Researcher: The target is citrate lyase holo-[acyl-carrier protein] synthase from Clostridiaceae, possibly a single domain of it: MKKNPLAEGSSPSLEEVLHTRENRVRFQEALAAEYAPDSVISFKLNIPGPVKSNETIGKIFSLGKSDITDAIAAEGWEILYEKIMDLKTGPELFLVTRGTLAEVKSAMIRLEEEMPLGRLFDLDVFAAEGTVVRTLSREALGYPERRCLICEKPAKVCGRNRTHEIREMHEKIMEILEKENRLK

The starting design is a 67-residue minibinder: MSIREKYAKLLIELMENDQFEDKEKLKEFIKENGLEEEYEEYLKKYGDKGMSEAEAYYKFMKWYLSQ

Co-folded model of the target and the binder:
């Protein structure tokens, strides 16, 4: 059996995971408020398992960042803010851009659907209208829910129920990585 | 600049500098904006003894700005 590059390294503690989630929400809301009505993009990776940061994960993240910035450039939207966070819970990117909430969300969904690594991307988009921070669902824009890597059930149902072993999910991800020429 | 705008800028600064647990910057913000009495009343009504001081400031500010 070949070495699993997704499993190399240490894992964040539960406390670190919980603090990161809380701080992410605070930061997202602060960015949305500061740059209202412009769109905030929050990017992280959707890779199951205890290891959230390592060399392979960093390469995937860098390619995702490139895909995102290329999509923004193709639309002609100005980037007003950019921050990469190198967290124990995994790398995260925060961007603010001039596109509207609906436009930017649609572009990010297209990345998730069309790019070779897109199934590994977790792209959230927010914008403030006055004091209210808004999001849009895939369904509101006419897209289906994300599907599980392994089966056709909604991805969040399989994740919540722990339907598939991490090893099985990593094998599928390795198949996805094998198809990505920029990793070779 | 409104308290809401000032707070958003503080949060961005804290996150950029990995200072989100810095209770002293949050305490200073509350003092500088004249919110100490509101904070103490908030703690009397909603305080939780298991909550860190920084967490209490964050929850207070979220409550205060949601009016």
């Amino acid at each position: 059996m070949k070495k699993n590059p997704l499993a190399e390294g240490s894992s964040p503690s539960l406390e670190e995971v919980l603090h990161t989630r809380e701080n992410r929400v605070r930061f997202q809301e602060a960015l949305a408020a500061e740059y209202a009505p412009d769109s905030v993009i929050s990017f992280k990776l959707n890779i199951p398992g205890p290891v959230k940061s390592n060399e392979t994960i960093g390469k995937i993240f860098s390619l995702g960042k490139s895909d995102i910035t290329d999509a923004i450039a193709a639309e002609g939207w100005e980037i007003l803010y950019e921050k990469i966070m190198d967290l124990k819970t995994g790398p995260e990117l925060f961007l603010v851009t001039r596109g509207t909430l609906a436009e930017v969300k649609s572009a990010m969904i297209r990345l998730e659907e069309e790019m070779p690594l897109g199934r590994l991307f977790d792209l959230d988009v927010f914008a403030a209208e006055g004091t209210v921070v808004r999001t849009l669902s895939r369904e509101a824009l006419g897209y289906p829910e994300r599907r599980c890597l392994i089966c056709e059930k909604p991805a969040k149902v399989c994740g919540r129920n722990r339907t598939h072993e991490i090893r099985e999910m990593h094998e599928k991800i390795m198949e996805i990585l094998e198809k990505e020429n920029r990793l070779k | 600049m409104s308290i809401r705008e000032k707070y958003a800028k503080l949060l961005i600064e804290l996150m950029e500098n990995d200072q989100f647990e810095d209770k002293e910057k949050l305490k200073e913000f509350i003092k500088e904006n004249g919110l100490e009495e509101e904070y103490e009343e908030y703690l009397k009504k909603y305080g939780d003894k298991g909550m860190s001081e920084a967490e209490a400031y964050y929850k207070f500010m979220k409550w205060y700005l949601s009016q």

Where does it sit?

Modeller: Mainly along the target helix running from His19 to Glu34, beside the strand residues Tyr81, Lys83 and Met85. The binder's first helix lays Ala8, Leu11, Ile12 and Met15 over a hydrophobic patch formed by target Phe27, Ala30 and Leu31, while binder Lys9 makes a salt bridge with target Glu34. All structures and binding effects here, however plausible, are computed rather than measured.

Researcher: Take the best design so far as the reference for each mutant. Does p.Phe20Ser strengthen the binder's hold on the target?

Modeller: Yes, it strengthens predicted binding. In a binder loop, Phe20 rests against target Asn23 and Arg26. Serine instead hydrogen-bonds to target His19 and Asn23, and binder Glu21 settles against His19. A small hydroxyl group probably suits these polar neighbours better than a ring. This mutant becomes the reference.

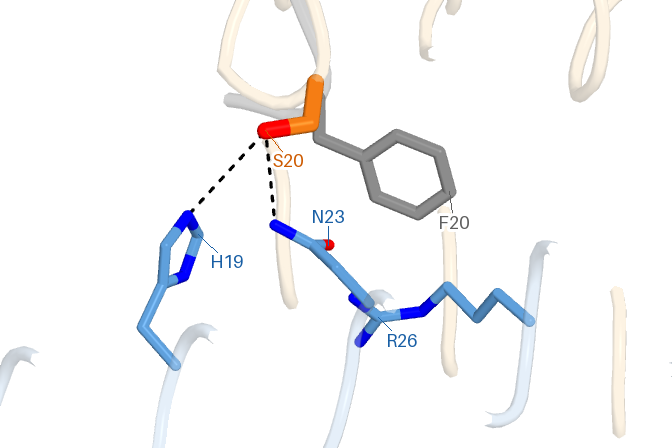
The p.Phe20Ser site, with the old side chain gray, the new one orange, and target His19, Asn23 and Arg26 blue. In every panel, a dashed line is a polar contact in that particular model; the text counts only contacts that most of the models share.

Researcher: Does p.Ser20Pro/p.Glu21Leu leave affinity intact?

Modeller: No, predicted affinity drops sharply, and no reliable placement emerges. Both original loop residues hydrogen-bond to target His19. Neither new side chain can do that, and proline also restricts the backbone, but their effects cannot be separated.

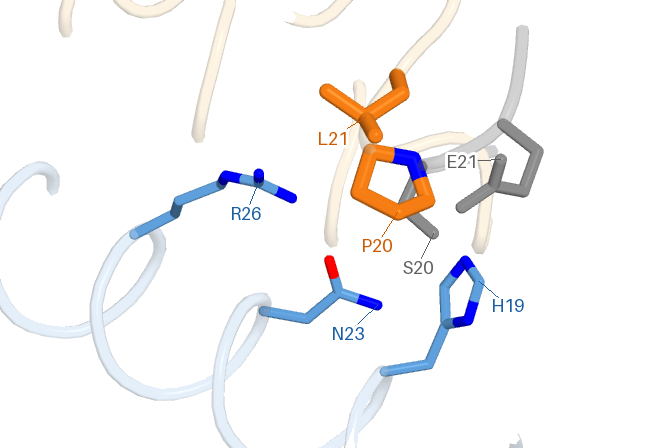
The p.Ser20Pro/p.Glu21Leu sites with target His19, Asn23 and Arg26.

Researcher: Would p.Glu55Asp bind any differently from the reference?

Modeller: Yes, more weakly in the prediction. Either acid on the binder's fourth helix sits near the like charge of target Glu22, so shortening it leaves that repulsion in place. Elsewhere, binder Ser20 loses its hydrogen bond to target His19, which may contribute.

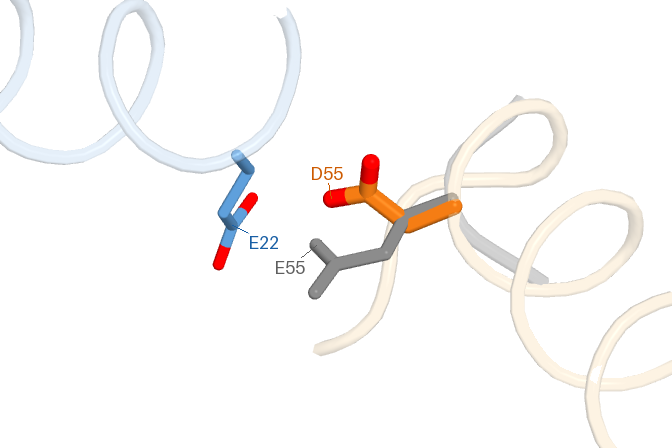
The p.Glu55Asp site with target Glu22.

Researcher: Can you tell me whether p.Leu11Val/p.Met15Leu improves or worsens binding?

Modeller: It improves modelled binding. On the first helix, Val11 keeps the contact with target Ala30 and adds Arg26, while Leu15 meets target Asn23 and Phe27 as methionine does. Binder Glu16 also comes against Phe27. The more compact side chains may let the helix fit more snugly, though neither earns the credit alone. Both are carried forward.

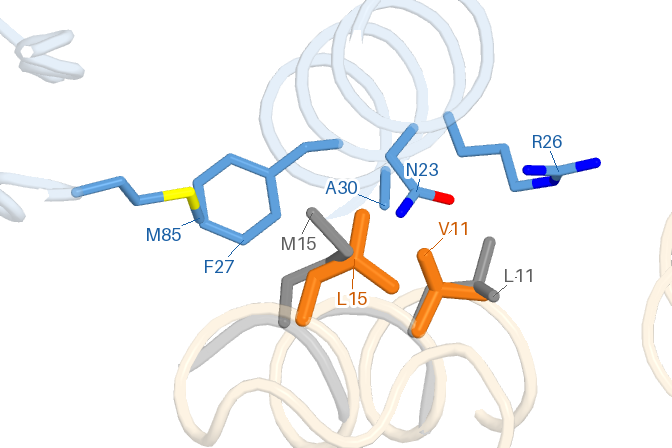
The p.Leu11Val/p.Met15Leu sites with target Asn23, Arg26, Phe27, Ala30 and Met85.

Researcher: Is the interaction likely to be reinforced by p.Glu5Lys/p.Glu55Asp?

Modeller: No, it is predicted to be badly undermined, with no dependable binding arrangement. Binder Glu5, on the first helix, only grazes target Glu34, and binder Glu55 lies near target Glu22. Asp55 is unfavorable on the earlier reference, but its share here is unclear.

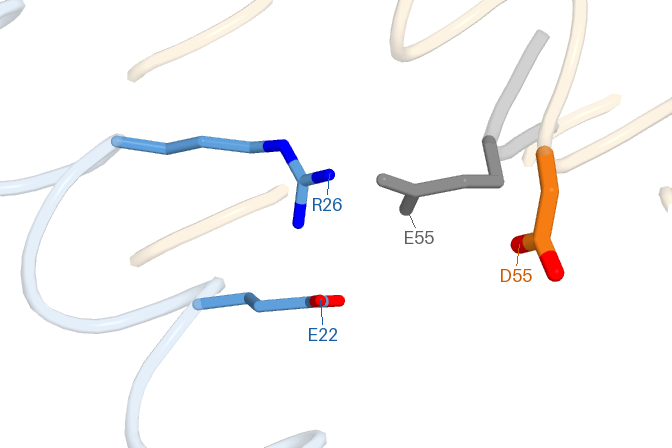
The p.Glu55Asp mutation overlaid on the reference pose, with target Glu22 and Arg26.

Researcher: Does p.Glu16Gly leave binding unchanged?

Modeller: No, computed binding goes far down, and the binder's position becomes uncertain. Binder Glu16 lies against target Phe27 and Tyr81, hydrogen-bonds to Tyr81 and has a backbone hydrogen bond with target Lys83. Glycine removes the side chain reaching those strand residues and may also loosen the first helix.

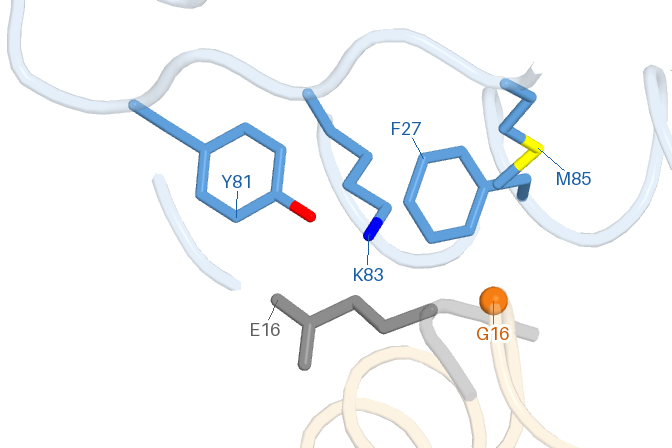
The p.Glu16Gly mutation overlaid on the reference pose, with target Phe27, Tyr81, Lys83 and Met85.

Researcher: Does p.Tyr58Phe strengthen the binder's grip?

Modeller: No, predicted binding gets much weaker, without a trustworthy pose. Tyr58, on the binder's fourth helix, leans on target Arg26. Phenylalanine keeps the ring and drops only the hydroxyl, so that contact does not explain such a large loss.

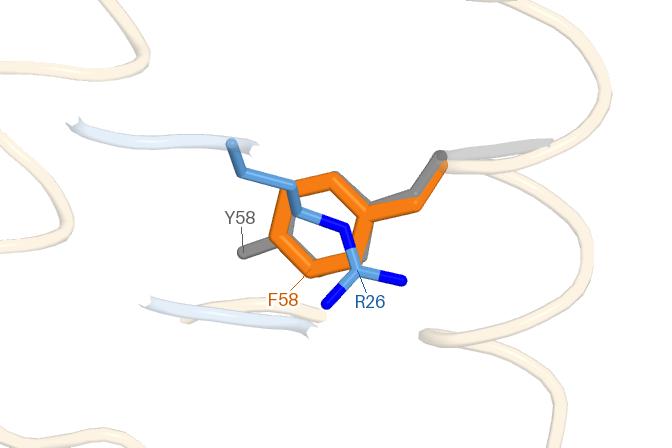
The p.Tyr58Phe mutation overlaid on the reference pose, with target Arg26.

Researcher: Does p.Ile30Val leave affinity intact?

Modeller: Yes, expected affinity is about the same. This position on the binder's second helix has no lasting contact with the target before or after trimming. The reference keeps isoleucine.

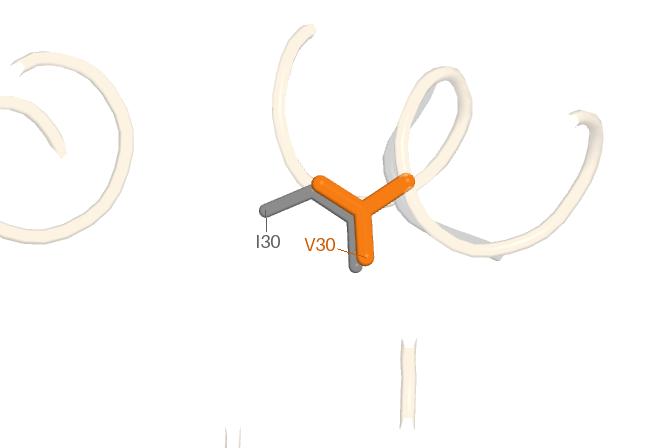
The p.Ile30Val site, with no target residue near enough to draw.

Researcher: Would p.Ile3Val/p.Glu16Gly bind any differently?

Modeller: Yes, far more weakly by prediction, with no convincing placement. Binder Ile3, early in the first helix, makes no regular target contact. Gly16 again removes the side chain that meets target Phe27 and Tyr81, and is enough alone for a loss this large.

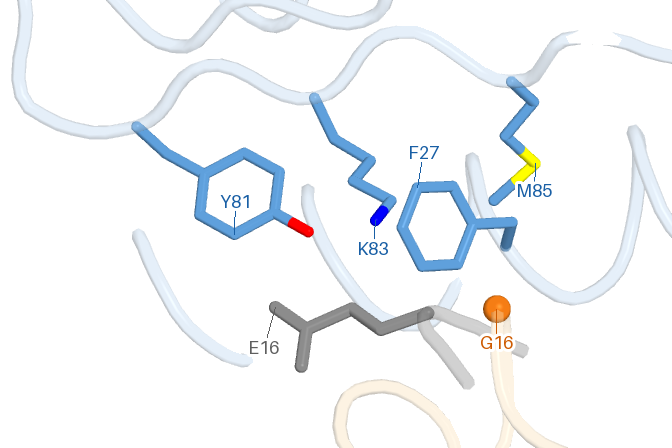
The p.Glu16Gly site of this double mutant overlaid on the reference pose, with target Phe27, Tyr81, Lys83 and Met85.

Researcher: Does p.Glu5Lys/p.Leu15Tyr improve or worsen binding?

Modeller: It greatly worsens modelled binding and leaves the pose unresolved. Binder Leu15 fits against target Asn23 and Phe27, where tyrosine might be too bulky. But the charge reversal near target Glu34 comes with it, so I cannot single out the ring.

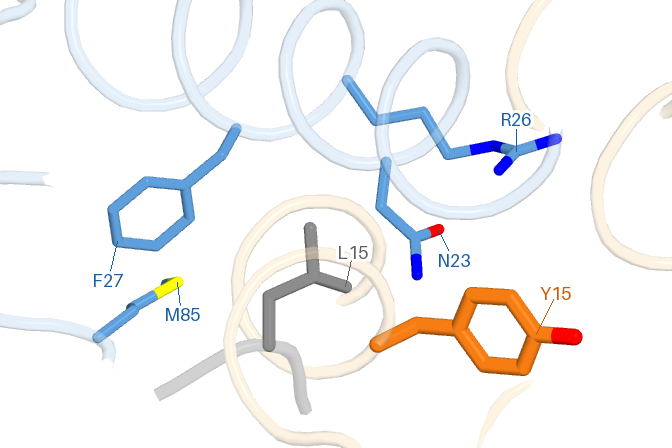
The p.Leu15Tyr mutation overlaid on the reference pose, with target Asn23, Arg26, Phe27 and Met85.

Researcher: Is p.Glu5Lys alone likely to reinforce the interaction?

Modeller: No, the prediction has it severely undermined, again without a reliable pose. Binder Glu5 merely brushes target Glu34, and lysine would seem to suit an acidic neighbour, so the contacts offer no explanation. This mutation could account for the losses in both earlier pairs containing it.

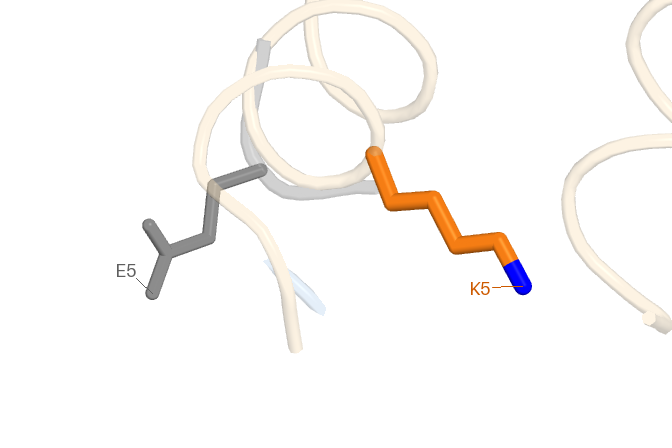
The p.Glu5Lys mutation overlaid on the reference pose, with no target residue near enough to draw.

Researcher: Does p.Arg4Leu leave binding unchanged?

Modeller: No, predicted binding falls steeply, and the binder cannot be placed with confidence. Arg4, near the start of its first helix, rests on Thr131 in a target loop. Leucine may lack the reach or polarity suited to that edge.

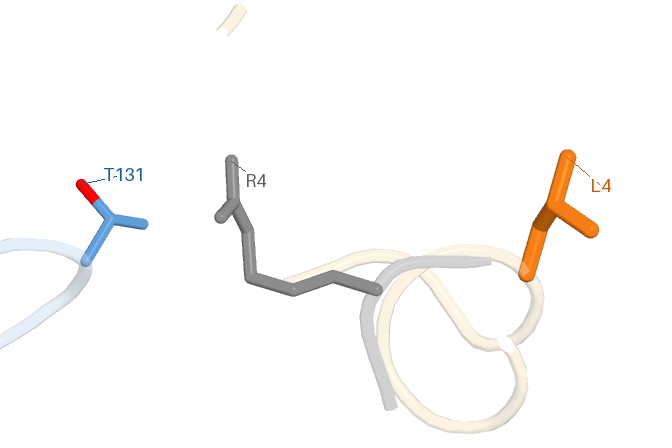
The p.Arg4Leu mutation overlaid on the reference pose, with target Thr131.

Researcher: Does p.Glu16Gly/p.Tyr58Phe strengthen the hold?

Modeller: No, computed binding is far weaker, with no credible arrangement. The pair alters the binder's contacts with target Phe27 and Tyr81 on one side and Arg26 on the other, and each mutation is already very costly alone.

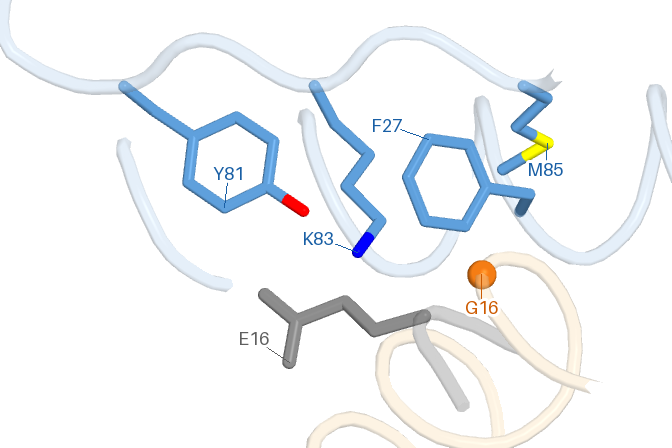
The p.Glu16Gly site with target Phe27, Tyr81, Lys83 and Met85.

Researcher: Does p.Leu15Phe/p.Lys62Ile leave affinity intact?

Modeller: No, predicted affinity drops. Binder Phe15 retains target Asn23 and Phe27 and reaches Met85, but binder Glu16 loses its contact with Phe27. On the fourth helix, Ile62 gives up lysine's faint touch on target Glu29. Crowding by the ring or loss of the positive charge could be responsible.

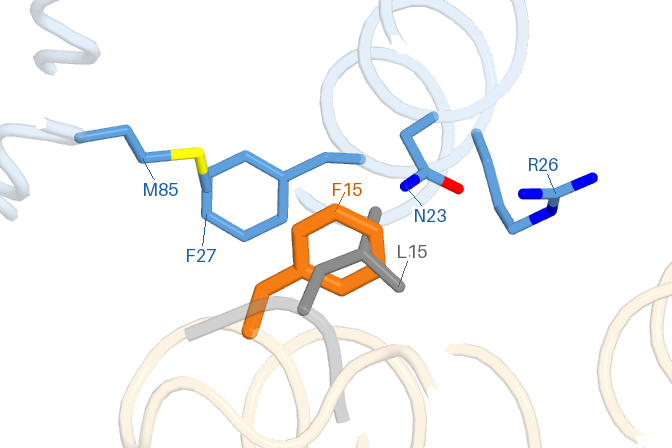
The p.Leu15Phe site with target Asn23, Arg26, Phe27 and Met85.

Researcher: Would p.Glu5Lys/p.Tyr58Phe bind any differently from the reference?

Modeller: Yes, more strongly in the prediction. Binder Lys5 now lies against target Glu34 and hydrogen-bonds to its backbone, while Phe58 keeps the ring on target Arg26. Binder Ala8 gains contact with Glu34 and binder Leu15 with Arg26, although binder Glu21 lets go of target His19. Closer seating of the first helix may explain the gain, but not why two individually damaging mutations help together. This pair enters the reference.

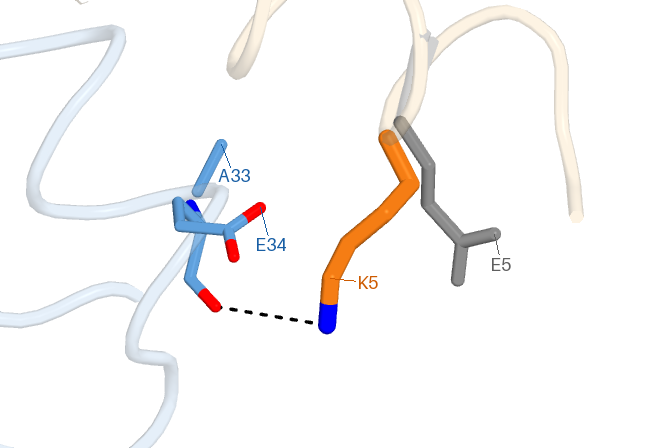
The p.Glu5Lys site with target Ala33 and Glu34.

Researcher: Can you tell me whether p.Phe60Ala improves or worsens binding?

Modeller: It worsens predicted binding substantially. Neither side chain at this fourth-helix position steadily touches the target, yet the binder shifts. Its Lys5 no longer packs against target Glu34, its Glu16 loses the backbone hydrogen bond with target Lys83, and its Glu55 loses a salt bridge to target Arg26. The ring probably supports the binder's own fold.

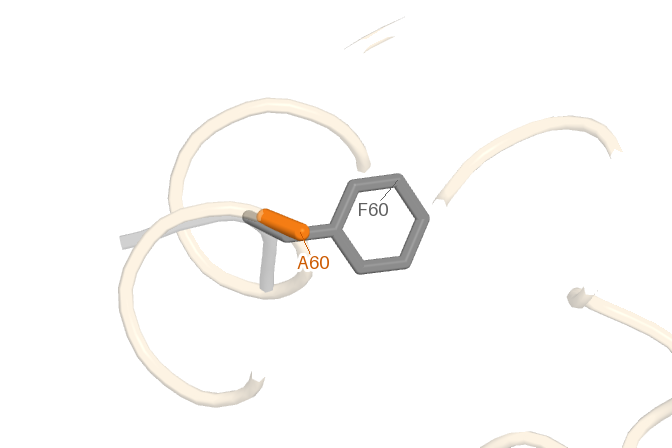
The p.Phe60Ala site with the old binder overlaid on the new pose and no target residue near enough to draw.

Researcher: Is the interaction likely to be reinforced by p.Glu21Asn/p.Glu55Asp?

Modeller: No, it is expected to be heavily undermined, with no dependable pose. Binder Glu21 only skims target His19, whereas binder Glu55 pairs with target Arg26 despite nearby Glu22. Aspartate may be too short for that bridge, though the loop mutation could contribute too.

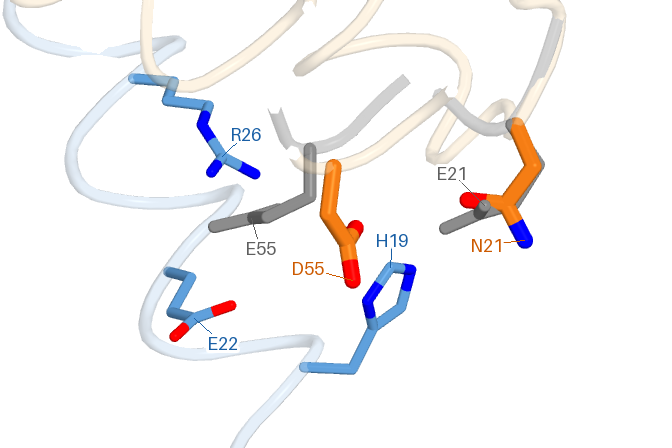
The p.Glu21Asn/p.Glu55Asp mutant overlaid on the reference pose, with target His19, Glu22 and Arg26.

Researcher: Does p.Met51Ser leave binding unchanged?

Modeller: No, modelled binding goes far down. This loop position has no persistent target contact either way. Binder Glu16 gains packing against target Tyr81, but binder Ser20 loses its hydrogen bonds to target His19 and Asn23. Methionine may help position that serine indirectly.

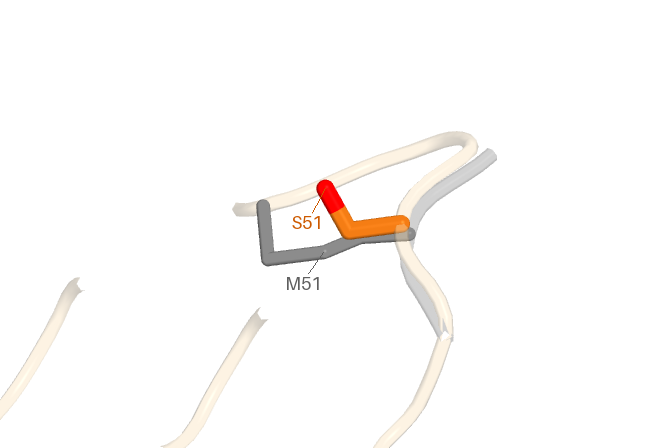
The p.Met51Ser site, with no target residue near enough to draw.

Researcher: Which design is best overall?

Modeller: The one carrying p.Glu5Lys/p.Leu11Val/p.Met15Leu/p.Phe20Ser/p.Tyr58Phe, which has a confidently modelled interface and is predicted to bind far better than the start: MSIRKKYAKLVIELLENDQSEDKEKLKEFIKENGLEEEYEEYLKKYGDKGMSEAEAYFKFMKWYLSQ

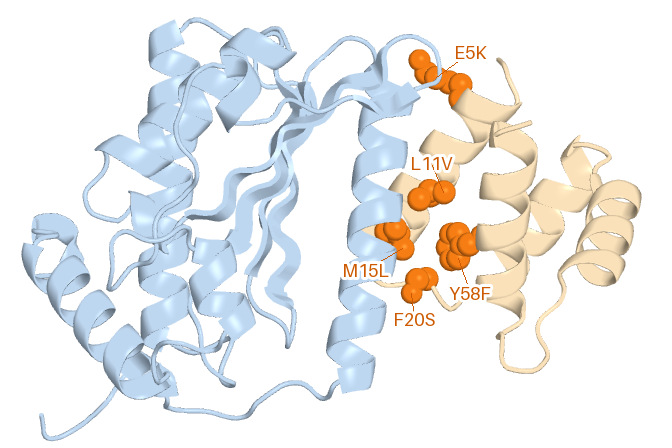
The final complex, with the target pale blue, the binder pale orange and side chains that differ from the start as orange spheres.

Researcher: What does this target want from a binder?

Modeller: The predictions favor a helix with compact hydrophobic side chains, Ala8, Val11, Ile12 and Leu15, over the patch around target Phe27 and Ala30. Polar binder residues surround it: Arg4 at target Thr131, Lys9 at Glu34, Glu16 at Tyr81 and Lys83, and a small hydrogen-bonding Ser20 at His19 and Asn23. From the fourth helix, Glu55 and an aromatic ring at 58 meet target Arg26, while Lys62 forms a salt bridge with target Glu29. Binder Lys5 and Phe58 are favored only as a pair.

In the binder, the predictions argue against glycine at 16, leucine at 4 and aspartate at 55. Rings at 15 and proline at 20 are suspect, though seen only alongside other mutations. They also favor keeping the bulky Met51 and Phe60, which appear to support the interface from behind.